Designing a minibinder against a bacterial (R)-specific enoyl-CoA hydratase

An exposed beta strand poses an awkward chemical problem. Its backbone offers hydrogen bonds, but water already satisfies them, so a binder generally has to fit the surrounding side chains too, covering the greasy ones without stranding the charged ones. This site on a bacterial (R)-specific enoyl-CoA hydratase presented that mixture to a 79-residue minibinder. All structures and binding changes described here were predicted by computation, and none was checked by measurement.

Target sequence: MKTTSINTPQSEIRLKVGDRASIKKTITKKDILLIAELIGDYNPVHMDDSFAARTRFKGRIAHGELITGLISALIGNVLPGPGTIYLSQNIRFLKPVRPDDTIASTVEVMNIIQEKRIVQLHATCHNQHDQIILEGEYTVLIEDTKDY

Starting binder sequence: DKPKLEIHLELKRDNGQVYEMELIEYESGKVEGELVIIDKNGNVIDVIPDEIKGKVSEEVPEIIDKVLAIMERREKALQ

A model of the two together, with the target as the first chain:
Amino acid sequence: MKTTSINTPQSEIRLKVGDRASIKKTITKKDILLIAELIGDYNPVHMDDSFAARTRFKGRIAHGELITGLISALIGNVLPGPGTIYLSQNIRFLKPVRPDDTIASTVEVMNIIQEKRIVQLHATCHNQHDQIILEGEYTVLIEDTKDY
Amino acid sequence: DKPKLEIHLELKRDNGQVYEMELIEYESGKVEGELVIIDKNGNVIDVIPDEIKGKVSEEVPEIIDKVLAIMERREKALQ
Repeated sequence: MKTTSINTPQSEIRLKVGDRASIKKTITKKDILLIAELIGDYNPVHMDDSFAARTRFKGRIAHGELITGLISALIGNVLPGPGTIYLSQNIRFLKPVRPDDTIASTVEVMNIIQEKRIVQLHATCHNQHDQIILEGEYTVLIEDTKDY
Repeated sequence: DKPKLEIHLELKRDNGQVYEMELIEYESGKVEGELVIIDKNGNVIDVIPDEIKGKVSEEVPEIIDKVLAIMERREKALQ
């Protein structure tokens, strides 16, 4: 039977409920072209001004995955940071993002389950007009990277 | 010079202190950053500017690790 010893790297999660971080970035047509090529999503609502103008959006919109990518960068780089693994996400897109919109994404620690190393986060994104464009919940695992 | 990427981090501590970091990378490549420590009453009690700076787009995890290390050292000193 294997037992946990003082030499086994098991660190306490140092986060607190209410810890928060944000990342702010302007979304460009170049960013939209890059993600389209990367993931293969060439839907004309993202790519073709003439087509997009005839939709309910009346212009091109960014892929939702580009916006969730900002949240992924925030979670993986900043809070909780390196070693964080997504377990689940539940999100709603509330408004479209257009080329040249500036998007502020924020995550906040809502709950910490220390023994399972699970953190639950609330995420929101707002545009440059303070309109909410995305709201969601994330459940992540905090990997103890001392053995790697 | 126009901001390209902005990062804000707010970490709450049990003693009521808040560690607040701001990082801004501009299109020119210029980076501005600081770590501010705020007491439970909202007063700024320390500012740590130069040790936080780096290439934000490439070094954010490393910068965050420095902030966590500073926080841990200060909390250990209070015990």

In the starting model, the binder's first strand paired with the target's strand through backbone hydrogen bonds from binder Glu6, His8 and Glu10 to target Lys24, Ser22 and Arg20, respectively. The binder's helix lay against target Asn77, Val78 and Arg14. Each design below was made from the best one up to that point, which I call the baseline, and every mutation was in the binder.

The first design carried Leu11→Ile in the pairing strand. One would expect it to bind more weakly than the start, which remained the baseline. Both side chains rested against target Asp19, so the contacts did not explain the loss. Isoleucine branches closer to the backbone and may have fitted the space less comfortably.

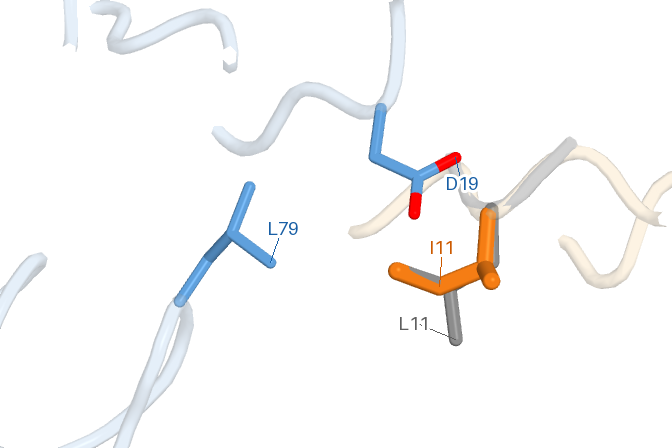
Leu11→Ile beside target Asp19 and Leu79, with the old side chain in gray, the new one in orange and target residues in blue. Throughout, dashed lines are the polar contacts of just the one model drawn; the description keeps to bonds found in a majority of the models.

Next came Leu68→Tyr in the helix. The computed outcome was strongly positive for binding, and this became the baseline. Leucine had only grazed target Arg14, whereas tyrosine lay against target Leu15 and hydrogen-bonded to the backbone of target Val78. A longer aromatic side chain with a polar tip can cover nonpolar surface and satisfy a backbone group at once, which probably accounted for the gain. Nearby, binder Asp65 met target Pro82, and binder Ile64 took over from Pro61 against target Asn77.

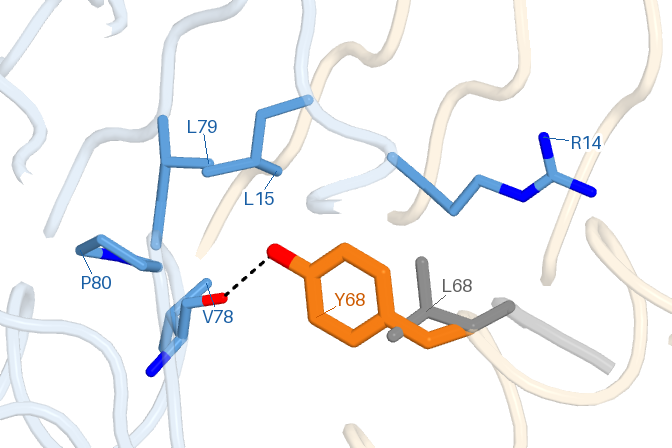
Leu68→Tyr with target Arg14, Leu15, Val78, Leu79 and Pro80.

His8→Phe in the strand was combined with Pro61→Gln and Ile64→Val in the helix. Predicted affinity turned out much lower. Position 8 kept its backbone bond to target Ser22, but neither new helix residue held a lasting contact, where Ile64 had covered target Asn77 and Val78. Binder Ile70 and Arg73 met Asn77 instead, suggesting that the helix sat differently. The loss could not be assigned to any single mutation.

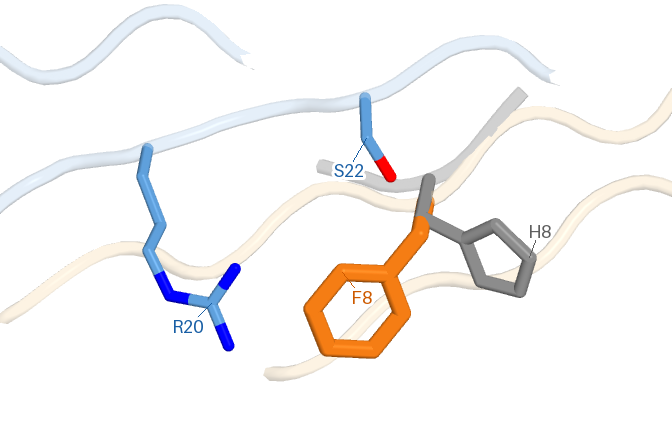
His8→Phe with target Arg20 and Ser22.

For Ser57→Leu in the helix, we'd expect binding on par with the baseline's, and it was not carried forward. Serine had made no lasting contact, while leucine reached target Ile23. However, binder Ile7 lost that same residue and binder Leu9 lost target Val78, as other contacts shifted along the helix. The design seems to have traded one patch of packing for another.

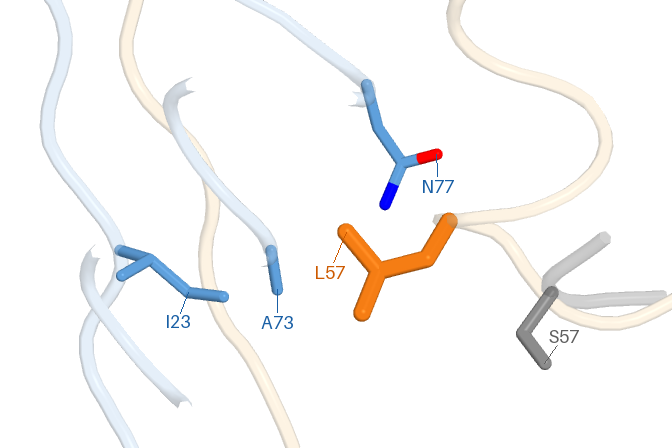
Ser57→Leu with target Ile23, Ala73 and Asn77, the old binder overlaid on the new pose.

For Leu11→Tyr, predicted binding was much lower. The ring still lay against target Asp19, but binder Arg13 lost both its hydrogen bond to the backbone of target Arg14 and its contact with target Lys16. My reading is that the extra bulk disturbed this end of the strand.

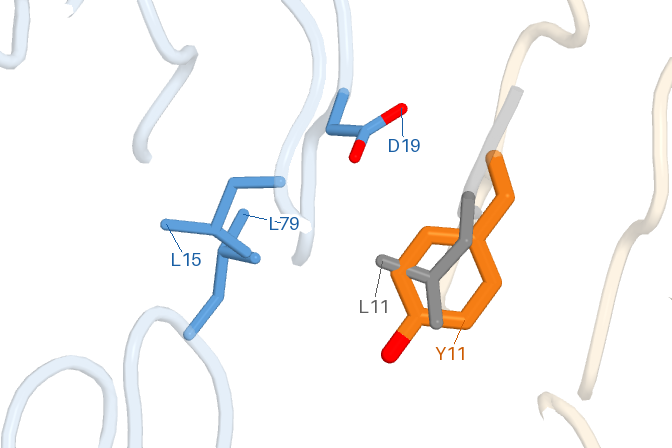
Leu11→Tyr with target Leu15, Asp19 and Leu79.

Leu5→Gln changed the other end of that strand. If tested, it should come out behind the baseline. Leucine had spanned target Ile23 and Lys25, and glutamine kept only Ile23. Lysine has a long hydrocarbon stem beneath its charge, so those two residues plausibly formed a surface better suited to leucine than to an amide.

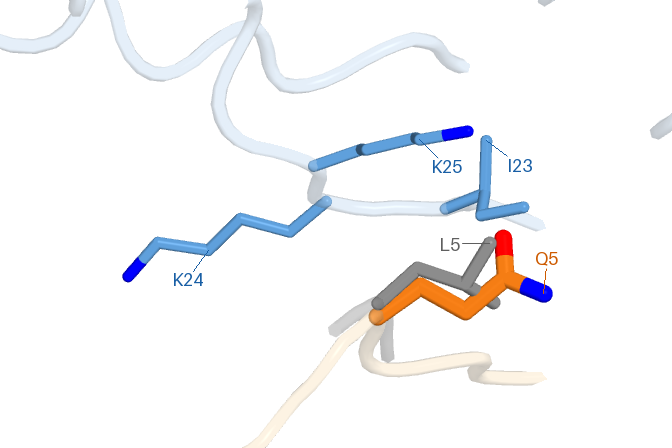
Leu5→Gln with target Ile23, Lys24 and Lys25.

The helix mutation Pro61→Ala was made alone. One would expect this variant to bind far more weakly than the baseline. Proline had only brushed target Asn77 and Pro82, yet with alanine, which made no lasting contact, the binder shifted on the target. Binder Ile70 moved onto target Asn77 and Val78, and both ends of the pairing strand lost contacts. Proline's rigid ring may have helped set the helix's position, which would also fit the earlier design containing Gln61.

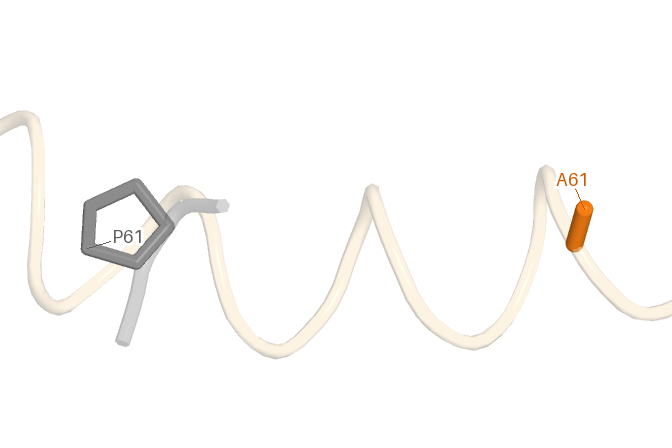
Pro61→Ala with the old binder overlaid on the new pose and no target residue near enough to draw.

With Leu5→Glu, the computed outcome was negative for binding. Like glutamine, glutamate held on to target Ile23 and lost target Lys25, and no salt bridge formed despite the opposite charges. Together, the two polar replacements suggested that this position needed hydrophobic packing.

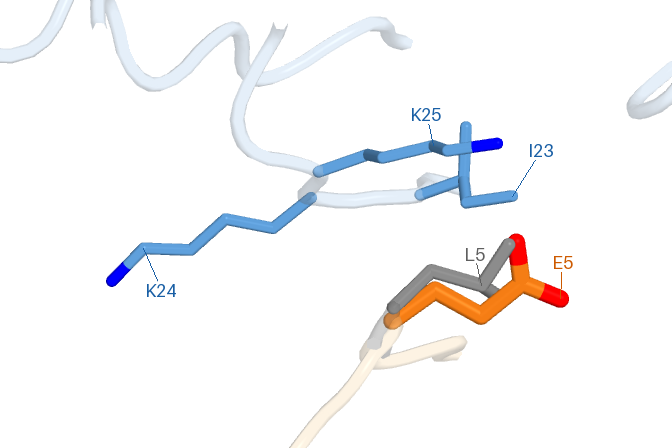
Leu5→Glu with target Ile23, Lys24 and Lys25.

Following Asn15→Ser, in the loop after the binder's first strand, predicted affinity turned out higher. Ser15 joined Tyr68 in the baseline. Neither asparagine nor serine held a contact with the target, so the effect was presumably indirect, perhaps through the loop's shape. Binder Asp65 gained a salt bridge to target Arg14 and binder Val60 reached target Asn77, while binder Lys12 lost its backbone hydrogen bond to target Asp19.

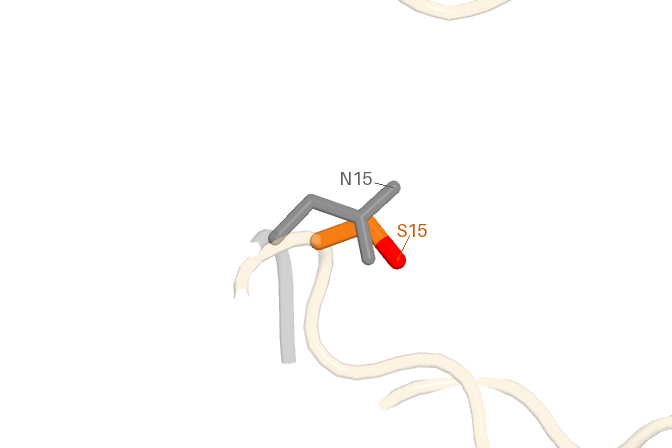
Asn15→Ser, with no target residue near enough to draw.

For Glu6→Trp in the pairing strand, we'd expect weaker binding than the baseline's. Tryptophan preserved the backbone bond to target Lys24 and added packing against it, while binder Val60 lost target Asn77. The extra contact did not pay off, possibly because it replaced a favorable negative charge near the lysine with a large, partly exposed ring.

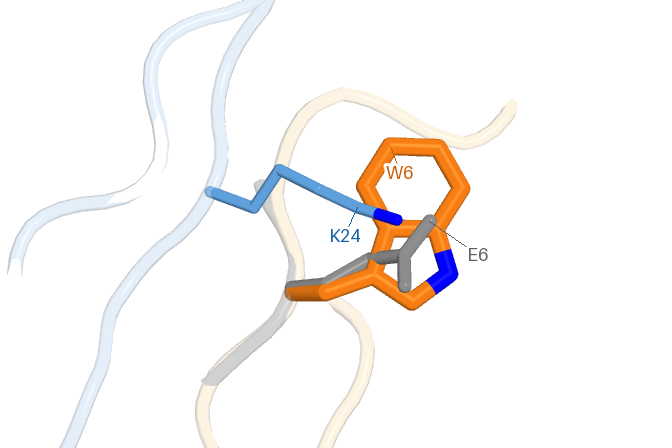
Glu6→Trp with target Lys24.

For Arg13→Thr, at the end of that strand, modelled binding was much lower. Arginine had hydrogen-bonded to the backbone of target Arg14, lain along target Lys16 and formed a salt bridge with target Asp19. Threonine merely skimmed Lys16. Being short and neutral, it apparently could replace neither the reach nor the charge, and new contacts from neighboring binder Lys12 did not compensate.

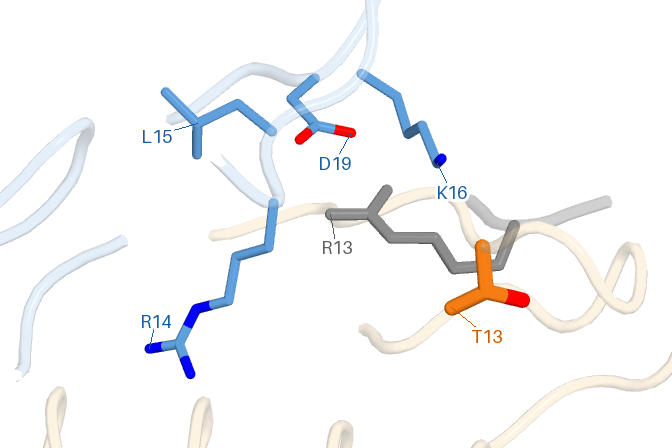
Arg13→Thr with target Arg14, Leu15, Lys16 and Asp19.

Another design combined Ile7→Thr, Leu9→Phe and Arg13→Asp along the strand. If tested, it should come out far behind the baseline. Thr7 retained target Ile23 and Val78, and Phe9 kept Val78 while exchanging target Leu79 for Ala21. Asp13 lost everything arginine had held, and binder Leu5 also came away from its partners. An acid near target Asp19 was a plausible liability, though this combination did not isolate it.

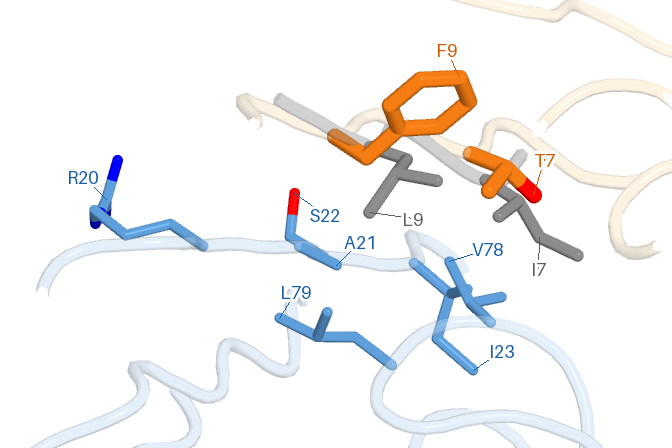
Leu9→Phe and Ile7→Thr with target Arg20, Ala21, Ser22, Ile23, Val78 and Leu79.

Asp65→Lys reversed a charge on the helix, and one would expect it to bind more weakly than the baseline. Lysine still touched target Pro82 but could not keep aspartate's salt bridge to target Arg14. Binder Tyr68 also lost that arginine, which now paired with binder Glu72. Repulsion between like charges may have pushed it into a less useful position.

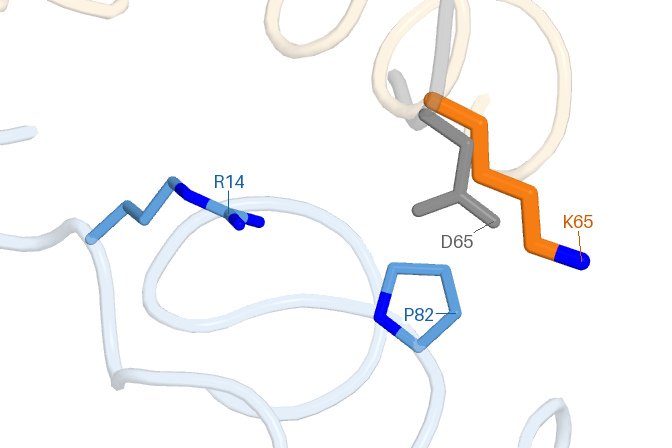
Asp65→Lys with target Arg14 and Pro82.

Ile7→Val and Leu9→Gln in the strand came together with Met71→Gln in the helix. The computed outcome was strongly negative for binding. The complex could not be modelled reliably, so the new contacts were unknown. Previously, Ile7 and Leu9 had between them covered target Ile23, Val78 and Leu79, while Met71 had hardly reached target Arg14. Reduced hydrophobic cover was a reasonable suspect, without singling out one mutation.

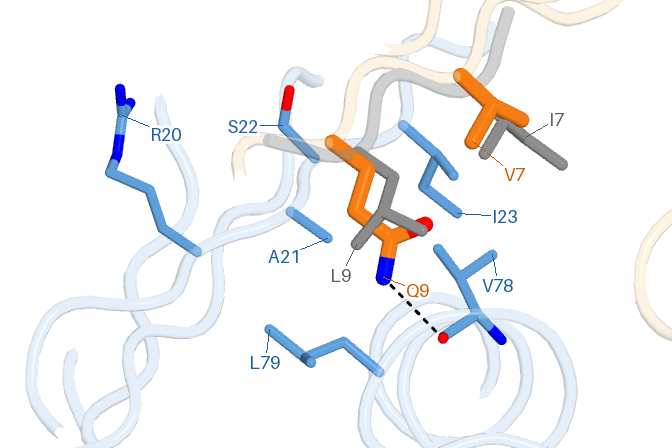
Leu9→Gln and Ile7→Val with target Arg20, Ala21, Ser22, Ile23, Val78 and Leu79.

After Leu9→Glu and Lys12→Tyr in the strand, plus Tyr68→Trp in the helix, predicted affinity turned out lower. Glu9 touched target Ala21 and Val78 but lost Leu79, while Tyr12 gained packing against target Gly18 and a backbone hydrogen bond to target Asp19. Trp68 stayed against target Arg14 and Leu15 without tyrosine's bond to the Val78 backbone. A charge on a greasy patch and the missing hydroxyl could each have contributed.

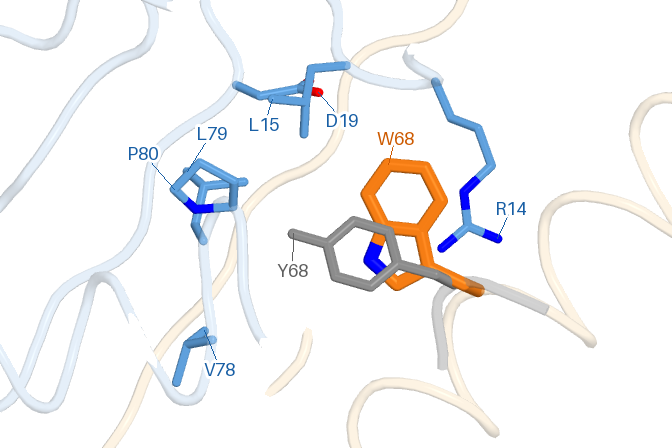
Tyr68→Trp with target Arg14, Leu15, Asp19, Val78, Leu79 and Pro80.

Leu11→Tyr was made again, now on the baseline containing Ser15, and predicted binding was much lower. Contact with target Asp19 persisted, but binder Arg13 once more lost its bond to the backbone of target Arg14. Binder Leu9 and Leu5 also lost target Leu79 and Lys25, respectively. The same outcome in two backgrounds strengthened the case that the ring fitted poorly.

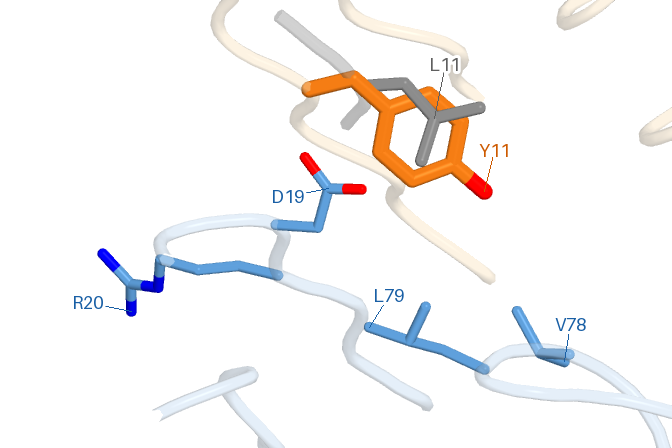
Leu11→Tyr with target Asp19, Arg20, Val78 and Leu79.

For Leu11→Arg, we'd expect binding to be weaker than the baseline's. Beyond leucine's packing against target Asp19, arginine added a salt bridge to it, contact with target Leu15 and a hydrogen bond to the backbone of target Arg14. Meanwhile, binder Asp65 and Tyr68 lost their contacts with Arg14, and binder Arg13 lost target Lys16, so the new interactions may have come at the neighbors' expense. With isoleucine, tyrosine and arginine all behind, leucine's particular shape seemed to matter here.

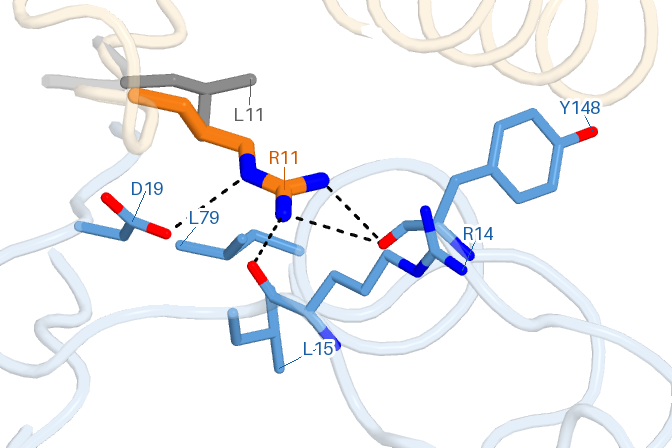
Leu11→Arg with target Arg14, Leu15, Asp19, Leu79 and Tyr148.

Glu32→His in the third strand was combined with Ser57→Leu and Ile64→Val in the helix. If tested, this design should come out ahead, and all three mutations entered the baseline. Position 32 made no lasting target contact before or after, Leu57 lightly brushed target Ile23 and Asn77, and Val64 kept target Val78 while releasing Asn77. Binder Val60 and Pro61 gained packing against Val78 and Asn77, respectively, although Tyr68 lost its bond to the Val78 backbone and Asp65 left target Pro82. The helix may have settled better overall. Leu57 alone had been neutral on an earlier baseline and Val64 had appeared in a losing combination, so the credit belonged to the set.

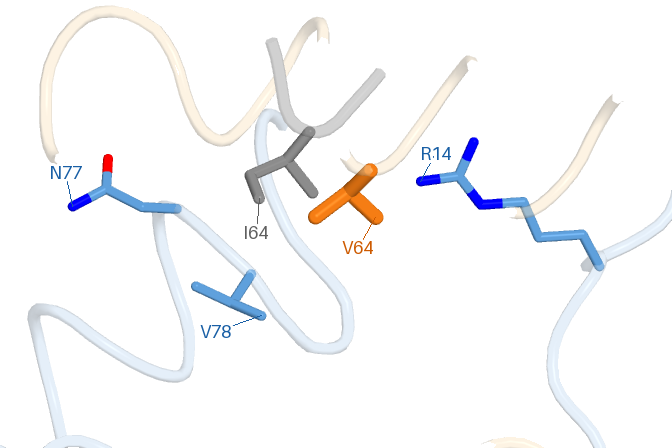
Ile64→Val with target Arg14, Asn77 and Val78.

Ala69→Glu added a charge to the helix. One would expect it to bind about as tightly as the baseline, and alanine was retained. Neither residue engaged the target, consistent with a position where the charge could remain in water.

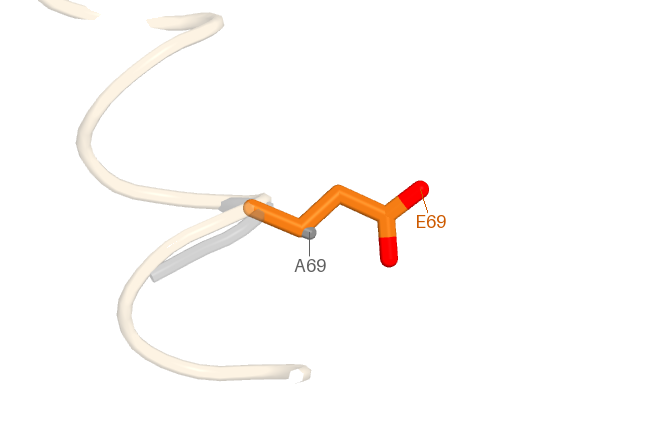
Ala69→Glu, with no target residue near enough to draw.

The best design overall therefore carried Asn15→Ser, Glu32→His, Ser57→Leu, Ile64→Val and Leu68→Tyr. It was predicted to bind far better than the start, and its interface was modelled with confidence.

Final binder sequence: DKPKLEIHLELKRDSGQVYEMELIEYESGKVHGELVIIDKNGNVIDVIPDEIKGKVLEEVPEIVDKVYAIMERREKALQ

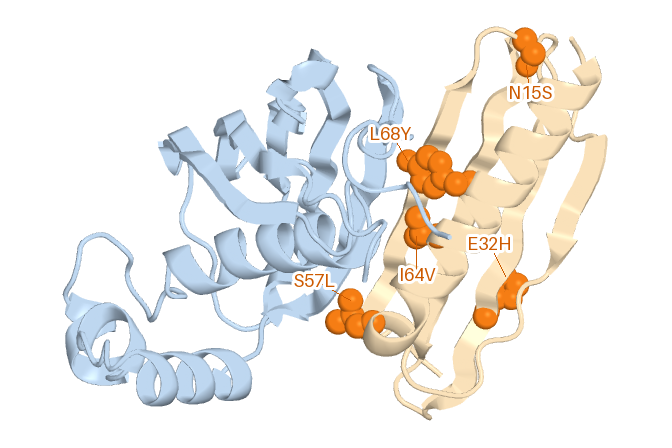
The whole final complex, with the target in pale blue, the binder in pale orange and side chains that differ from the start as orange spheres.

For this target, the predictions favored a strand paired through the backbone at binder positions 6, 8 and 10, with aliphatic Leu5, Ile7 and Leu9 covering target Ile23, Lys25, Val78 and Leu79. They preferred leucine at position 11 and a long, positive arginine at 13, against target Lys16 and Asp19. Serine did better than asparagine at binder loop position 15, apparently indirectly.

On the binder's helix, they favored proline at 61, compact nonpolar residues at 60 and 64 over target Asn77 and Val78, and an acid at 65 facing target Arg14, with Val64 supported only in company with His32 and Leu57. Tyrosine at 68 gave the largest predicted gain. In the final model it lay against target Arg14 and Leu15 and hydrogen-bonded to target Asp19, so its polar partner could vary. The predictions argued against polar residues at binder position 5, tryptophan at 6, a positive charge at 65 and the tested replacements of Leu11, Arg13 and Pro61. Polar residues at 7 and 9 also looked unfavorable, though they appeared only in combinations. An added contact was a poor guide by itself, since several came with losses elsewhere in the interface.